The target was the HicB-like antitoxin of toxin-antitoxin system domain-containing protein from Fructobacillus.

Target sequence: MDKEIEFVMSYPVVIHQEDDMFWASVPDVPSAFTTGATVEEILVKIKEAIELALSTTLVVPEPTKFSGVDAEDGFVQMVTVSLIDYLRASSKTIRKNVTVPSYLSELAKKNGDNVSEILTKALEKRYGIG

Starting minibinder sequence: SRRRRRRRRYLAILRRFREAFRIILEILKELADAAANDDDDDDDDDDDEAAARRARLREYIRKYEKQLAEGNWAIDYLERKLAEEAA

Computed backbone of the complex, before any changes:
């Protein structure tokens, strides 16, 4: 677990108060929007809203830099979201040649193992992709 | 004012995505209905995979319904506030 390989993206979220509640909007992901009674509540909800929007997008939007966001009478919070669902939906399987000891190849054949599936799961575990 | 312009901008954006989410939700529900109707009498070797697909589909339906409800509430709120400003 020593590698810092993350499939994440951070977007600026504009938060402002409307009467007695908070609103969160995302300049780079306009369909991600939420309201809530506390800032803590909307940060959880807006993360989920961003991830939902990204799961159906063809192109992941480039985040606006923190300094480039006009929050007007509110403030900006950077929110980190997972790209795993987007990557799974958009990825293509590739052929990769690997070399393994023959005794492992023979064991996999004897047990009817799907070696490609095993390799995929091992890589996902290695990089903390669940 | 700046708040009024912001509210008008958000209202226009939310209305557009409300329609998109309704379409997405309709499609997801049609897929869920088709999955339930394709259940046959065979011994399915992949029952776990079929169950996982149905569970994921229900999860997306729930998420889009939640997001649609959030948007509908926000639209109603902004419409009320803009009407109060016009009075």
């Amino acid at each position: 677990m020593d590698k810092e390989i993350e499939f994440v993206m951070s977007y600026p979220v504009v938060i402002h108060q409307e009467d007695d509640m908070f609103w969160a909007s995302v300049p780079d992901v306009p369909s991600a929007f939420t309201t809530g009674a506390t800032v803590e509540e909307i940060l959880v909800k807006i993360k989920e809203a961003i991830e939902l929007a990204l799961s159906t997008t063809l192109v992941v939007p480039e985040p606006t830099k923190f300094s480039g966001v006009d929050a007007e009478d509110g403030f900006v919070q950077m929110v980190t979201v997972s790209l795993i669902d987007y990557l799974r939906a958009s990825s293509k399987t590739i052929r990769k040649n690997v070399t393994v000891p023959s005794y492992l190849s023979e064991l996999a054949k004897k047990n009817g193992d799907n070696v490609s599936e095993i390799l995929t799961k091992a890589l996902e575990k290695r990089y903390g992709i669940g | 004012s700046r708040r009024r312009r912001r509210r008008r901008r958000y209202l226009a954006i939310l209305r557009r995505f409300r329609e998109a989410f309704r379409i997405i939700l309709e499609i997801l529900k049609e897929l869920a209905d088709a999955a339930a109707n394709d259940d046959d009498d065979d011994d399915d070797d992949d029952d776990d995979e079929a169950a996982a697909r149905r569970a994921r589909l229900r999860e997306y339906i729930r998420k889009y319904e939640k997001q649609l409800a959030e948007g509908n509430w926000a639209i109603d709120y902004l419409e009320r506030k803009l009407a109060e400003e016009a009075a």

All structures and effects described here were predicted by computation, and none was measured by experiment.

## Trial 1: F17W

For F17W, predicted binding deteriorated relative to the baseline, which at this point was the starting design. Phe17, in the binder's first helix, had rested against the target's loop residues Pro30 and Ser31. Tryptophan lay against the target's Phe33 instead, and the binder shifted. Some contacts formed elsewhere, but the binder's Arg6, Lys66 and Trp73 lost their hold on the target's His16, Glu48 and Thr35, respectively. The larger ring may have been hard to accommodate without disturbing the rest of the interface. The substitution was dropped.

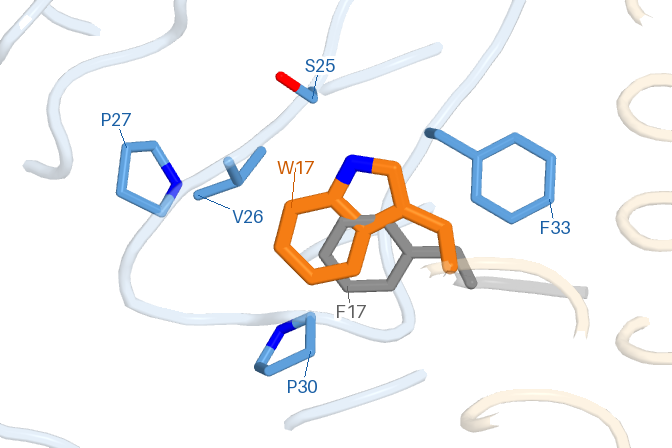
F17W near target Pro30 and Phe33, with the old binder laid onto the new pose; in the close-ups, the old side chain is gray, the new one orange and the target's residues blue. These views use one predicted model apiece and draw its polar contacts as dashes; only those that persist from model to model count as bonds in the text.

## Trial 2: R7F

R7F, compared with the baseline, produced far looser predicted binding. Arg7, in the first helix, had formed a salt bridge with Glu18 on a target strand. Phenylalanine, which has no charge to offer a carboxylate, only grazed that residue. The binder's Arg3 picked up a salt bridge to Glu18, but this did not make up the loss, suggesting that the placement of the positive charge mattered. Arg7 stayed.

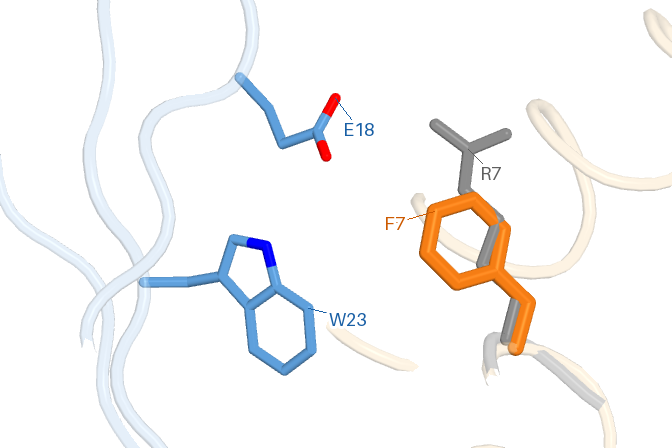
R7F beside target Glu18 and Trp23, with the old binder laid onto the new pose.

## Trial 3: A74Y

Due to A74Y, the predicted interaction was undermined. Ala74, in the binder's second helix, had sat against the target's Trp23. Tyrosine kept that contact and also reached the target's Met21 and Thr35, but the binder moved. Although new contacts appeared along the first helix, the binder's Arg6 left target His16, Phe17 left Ser31, and Lys66 lost its salt bridge to Glu48. The ring was probably too bulky for this spot, a reminder that a side chain can touch more of the target while the design as a whole fares worse. It was not kept.

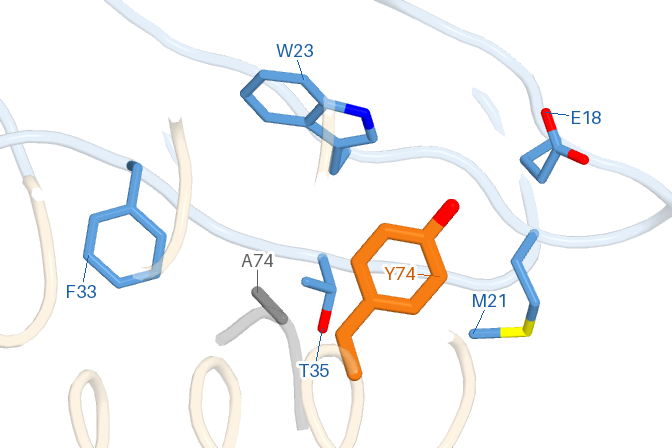
A74Y among target Met21, Trp23, Phe33 and Thr35.

## Trial 4: R7E

With R7E introduced, the predicted affinity of the binder for the target fell sharply. No reliable pose emerged, so the new contacts could not be described. Glutamate reversed the charge that had paired with the target's Glu18, and repulsion between the carboxylates was a plausible explanation. Both replacements for Arg7 had removed its positive charge at heavy cost, and the baseline retained the arginine.

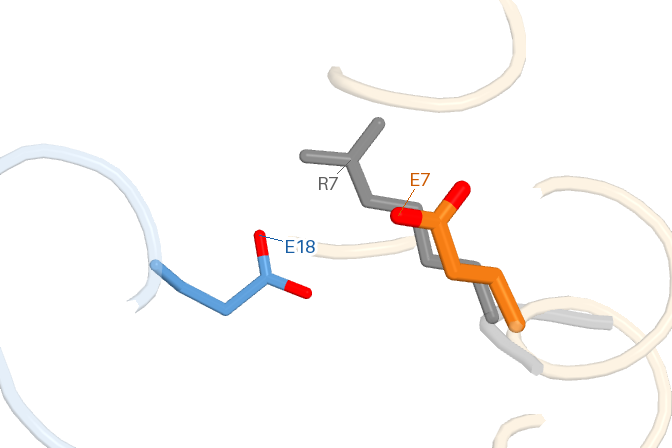
R7E near target Glu18, with the variant laid onto the earlier design's pose.

## Trial 5: R6Q

In this binder, R6Q greatly reduced predicted binding. Arg6, in the first helix, had lain against the target's His16 and formed salt bridges with its Glu18 and Asp73. The shorter, neutral glutamine merely brushed target Glu72. The binder shifted, and its Ala74 and Leu78 came away from the target's Trp23, while a new salt bridge from binder Arg3 to Glu18 did not rescue it. The cost probably reflected both the vacated site and the lost packing on the other helix. The substitution was discarded.

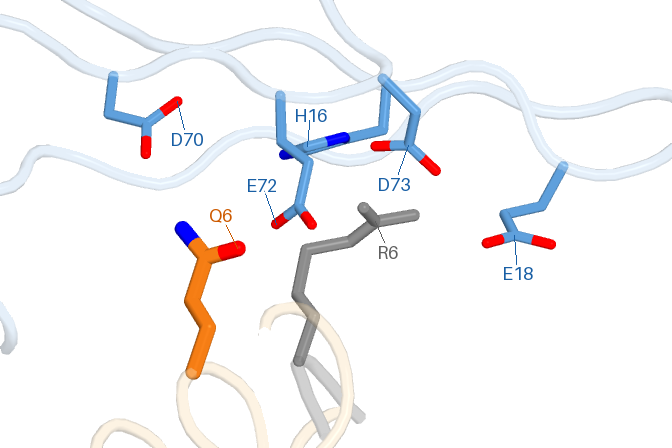
R6Q near target His16, Glu18, Glu72 and Asp73.

## Trial 6: R3W/L78I

As for R3W/L78I, predicted binding suffered. Arg3, in the first helix, had only skimmed the target's Glu18, and tryptophan found no stable contact. In the second helix, Leu78 had packed against the target's Trp23, whereas isoleucine met its Met21. The binder also lost the contacts of Ala74 with target Trp23 and of Arg6 with His16, along with the hydrogen bond from Tyr77 to Asp19. Poorer coverage of Trp23 may have contributed, but the substitutions came together and neither could be blamed alone. Both were dropped.

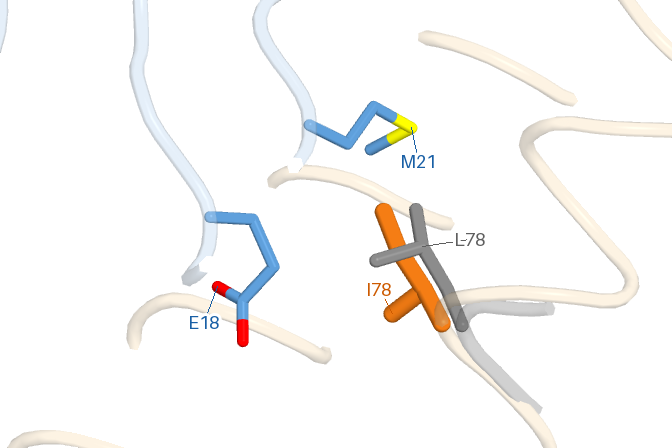
L78I beside target Glu18 and Met21, with the old binder laid onto the new pose.

## Trial 7: Y77V

For Y77V, modelled binding deteriorated relative to the baseline. Tyr77, in the second helix, had spread across the target's Glu18, Met21 and Trp23 and hydrogen-bonded to its loop residue Asp19. Valine touched only Trp23, and the pose changed. Tyrosine offers a broad ring with a polar tip, which seemed to suit this mix of hydrophobic and acidic residues, and valine had neither the reach nor the hydroxyl. Tyr77 remained.

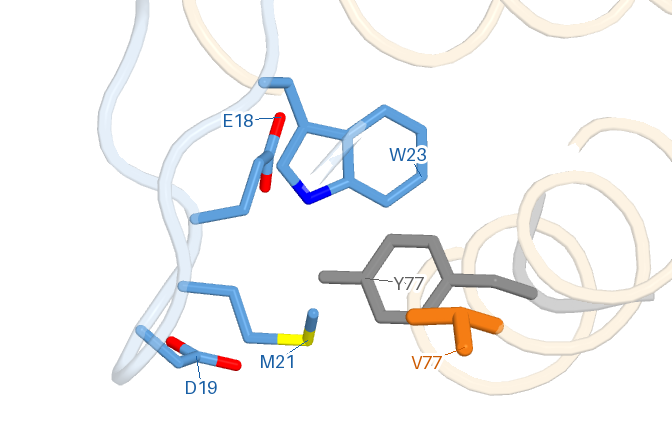
Y77V near target Glu18, Asp19, Met21 and Trp23.

## Trial 8: A74L

A74L, compared with the baseline, produced tighter predicted binding. Leucine preserved alanine's contact with the target's Trp23 and extended to its Thr35. One helical turn away, the binder's Glu70 gained hydrogen bonds to the backbone and side chain of Thr35. The gain came even though the binder's Tyr77 and Lys81 lost their polar links to target Asp19. Unlike tyrosine at this position, leucine did not displace the binder, so a medium-sized aliphatic side chain apparently filled the available space without crowding it. This design became the baseline.

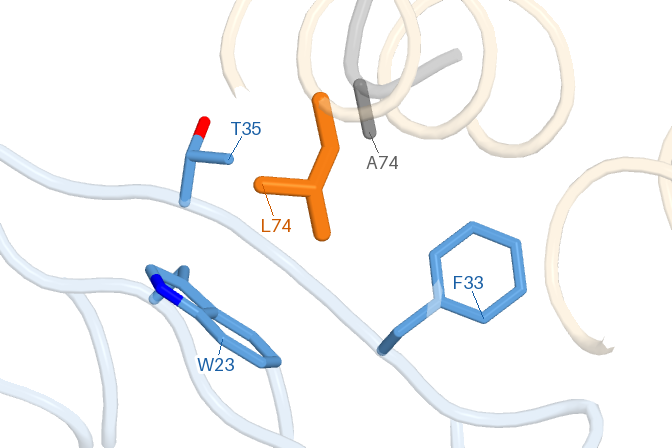
A74L among target Trp23, Phe33 and Thr35.

## Trial 9: Y10N/F17I

Due to Y10N/F17I, the predicted interaction was reinforced. Both positions lay in the first helix. Tyr10 had packed against the target's Trp23 and Ser25 and hydrogen-bonded to Ser25, while asparagine kept only the Trp23 contact. Position 17 exchanged the target's Pro30 and Ser31 for its Phe33, a natural hydrophobic partner for isoleucine.

The binder settled into a different pose. Its Arg7 gained packing against target Glu18 and a salt bridge to Asp19, and its Arg9 reached Glu72. Meanwhile, Arg6 gave up target His16 and the salt bridge to Asp73, and Lys66 lost Glu48. Tryptophan at position 17 had also reached Phe33, so that contact alone was an unlikely explanation. Smaller side chains may have let the helix seat better, though the credit could not be divided between them. Both joined A74L in the baseline.

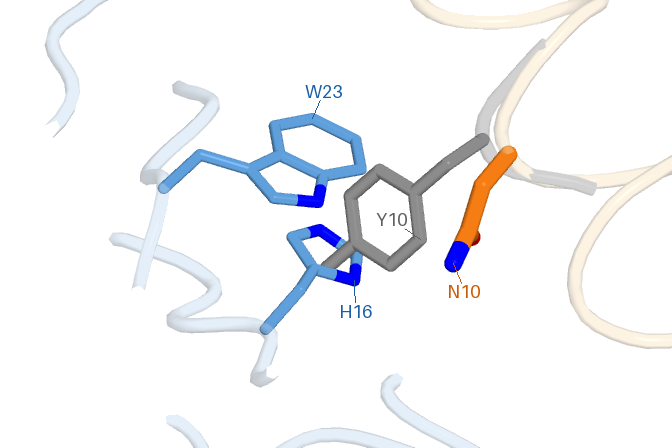
Y10N near target His16 and Trp23, with the old binder laid onto the new pose.

## Trial 10: D48E

With D48E introduced, predicted affinity held about steady. Neither aspartate nor glutamate at this position in the binder's second helix made lasting contact with the target. Lengthening a side chain away from the interface while keeping its charge would be expected to do little. The baseline was unchanged.

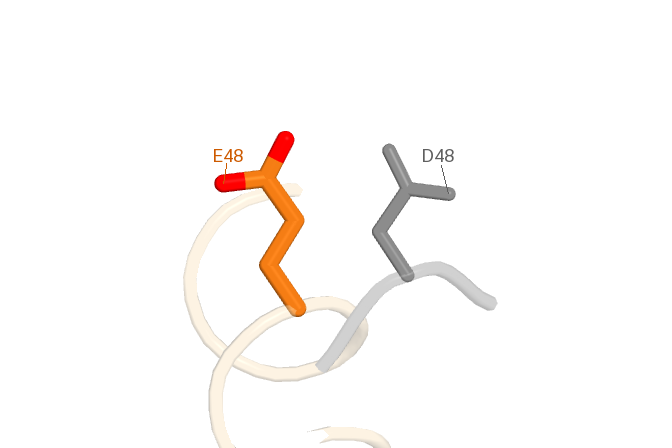
D48E, with no target residue close enough to be drawn.

## Trial 11: Y64R

In this binder, Y64R sharply reduced predicted binding. Tyr64, in the second helix, had packed against Leu52 and Thr56 on a target helix and hydrogen-bonded to Thr56. Arginine still touched Leu52, and it added packing with the target's Ala53 and a hydrogen bond to its Ser31, but it lost Thr56. New salt bridges from binder Arg6 to target Asp73 and from Lys63 to Glu48 did not compensate. A flexible, charged side chain was probably a poor substitute for an aromatic ring on this uncharged, partly hydrophobic patch. Tyr64 was retained.

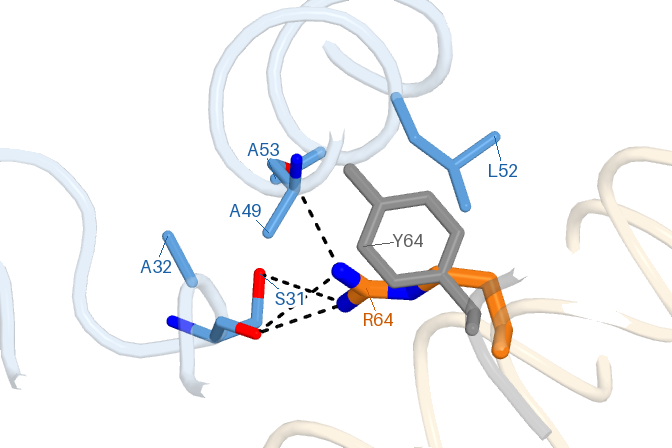
Y64R near target Ser31, Leu52 and Ala53, with the old binder laid onto the new pose.

## Trial 12: F21I

On the matter of F21I, predicted binding improved. Phe21, in the first helix, had contacted the target's Ser31 and Phe33, and isoleucine kept only Ser31. On the second helix, however, the binder's Gln67 regained hydrogen bonds to the backbone of those same target residues, as in the starting design. Removing the ring may have given Gln67 room to approach, trading some packing for well-placed polar contacts. F21I was carried into the baseline.

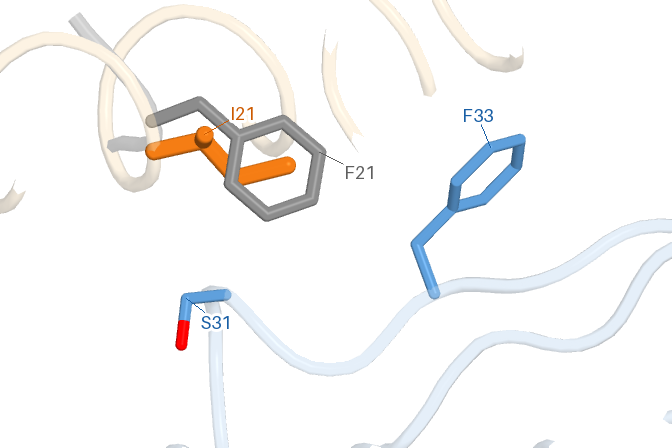
F21I beside target Ser31 and Phe33.

## Trial 13: R6Y/Y60H

For R6Y/Y60H, predicted binding remained essentially level with the baseline. Tyrosine at position 6 gave up arginine's salt bridge to the target's Glu18, but kept the packing against Asp73 and added Glu72. In the second helix, histidine preserved Tyr60's contacts with the target's Leu52 and Thr56 while losing Ser55.

The contrast with R6Q suggested that position 6 could do without a charge if a large side chain maintained contact. That inference was tentative, because the baseline had changed since then and Y60H might have offset an effect. Neither substitution was adopted.

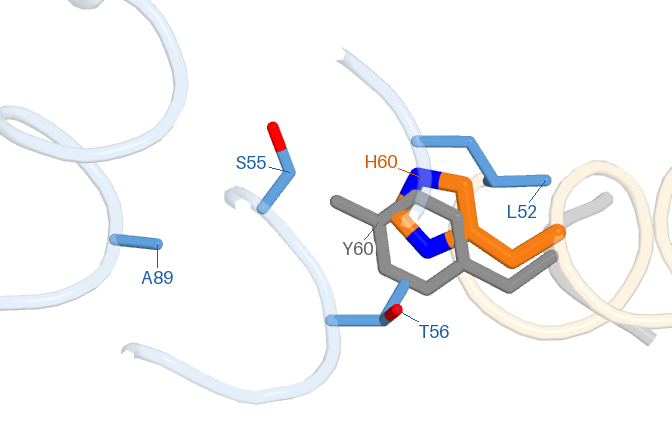
Y60H near target Leu52, Ser55 and Thr56.

## Trial 14: I24V

I24V, compared with the baseline, produced roughly equivalent predicted binding. Ile24, in the first helix, had made only glancing contact with the target's Ser31 and Thr56, and valine did the same. At the rim of the interface, there was apparently little to lose by trimming a carbon. Ile24 stayed.

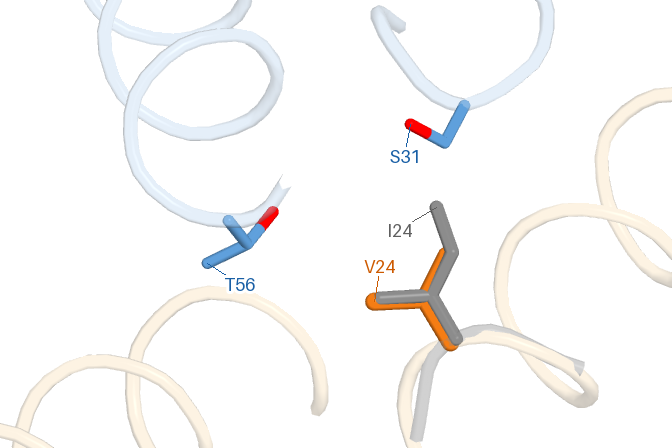
I24V near target Ser31 and Thr56, with the old binder laid onto the new pose.

## Trial 15: I24Q/L28T

Under I24Q/L28T, the predicted interaction was largely undisturbed. Glutamine at position 24 turned a marginal contact into a hydrogen bond with the target's Thr56, while position 28, farther along the first helix, stayed just within reach of Thr56. The binder's Ile21 gained packing against target Phe33, but its Tyr64 lost packing against Thr56. These changes may have cancelled, and an exposed hydrogen bond often adds little because it replaces bonds to water. The pair was not kept.

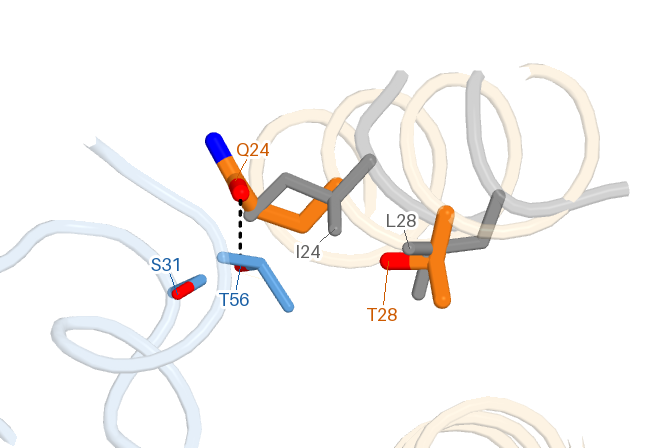
I24Q and L28T near target Ser31 and Thr56.

## Trial 16: G71A/L74I

With G71A/L74I introduced, modelled affinity stayed about the same. In the second helix, alanine's methyl group packed against the target's Phe33, which Gly71 had scarcely reached. Leu74 by now lay against the target's Met21, Trp23 and Phe33, and isoleucine preserved those contacts. The binder's Tyr77 also gained contact with Met21. The result fitted a preference for medium-sized aliphatic residues at position 74, but the contacts did not explain why the extra packing brought no gain. The baseline stood.

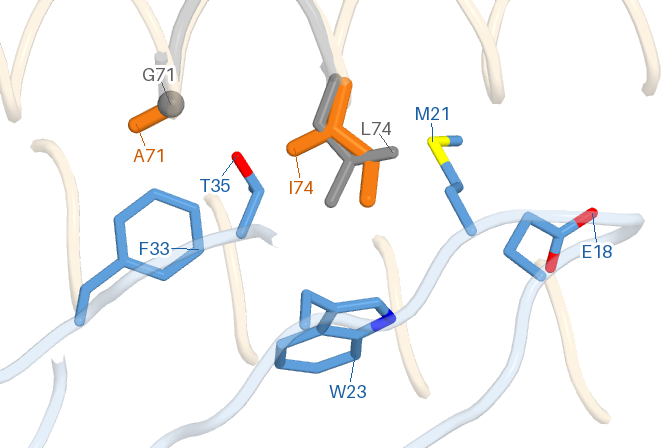
G71A and L74I near target Met21, Trp23, Phe33 and Thr35.

## The final design and what the target favored

The best design came from trial 12 and carried Y10N/F17I/F21I/A74L. Its predicted binding was far better than that of the starting design, and its interface was modelled with confidence.

Final sequence: SRRRRRRRRNLAILRRIREAIRIILEILKELADAAANDDDDDDDDDDDEAAARRARLREYIRKYEKQLAEGNWLIDYLERKLAEEAA

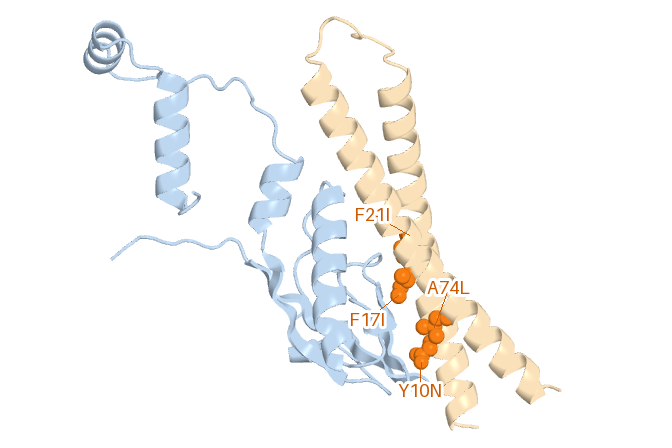
The whole final complex, with the target pale blue, the binder pale orange and the side chains that differ from the start shown as orange spheres.

The predictions favored moderately sized side chains over the target's hydrophobic Met21, Trp23 and Phe33. Binder Ile13, Leu14, Ile17 and Leu74 covered this surface, with Asn10 also against Trp23 and Ile21 against the nearby Ser31. Leucine suited position 74, and isoleucine was tolerated there alongside G71A.

Around that center, they favored positive charge facing the target's acidic Glu18, Asp19 and Glu72, most clearly at Arg7, supported by Arg6 and Arg9. Tyrosine was preferred at position 64, against target Leu52 and Thr56, and at position 77, against Glu18 and Asp19. Gains also coincided with hydrogen bonds from binder Gln67 to the backbone of target Ser31 and Phe33 and from Glu70 to Thr35, although neither binder residue was itself varied.

The predictions argued against large aromatic rings at positions 17, 21 and 74, removing or reversing the charge at 7, glutamine at 6, arginine at 64 and valine at 77. The changes tried at the peripheral positions 24, 28 and 48 made little difference. Overall, they favored side chains that fitted the center without crowding it and left the surrounding polar groups free to reach the target.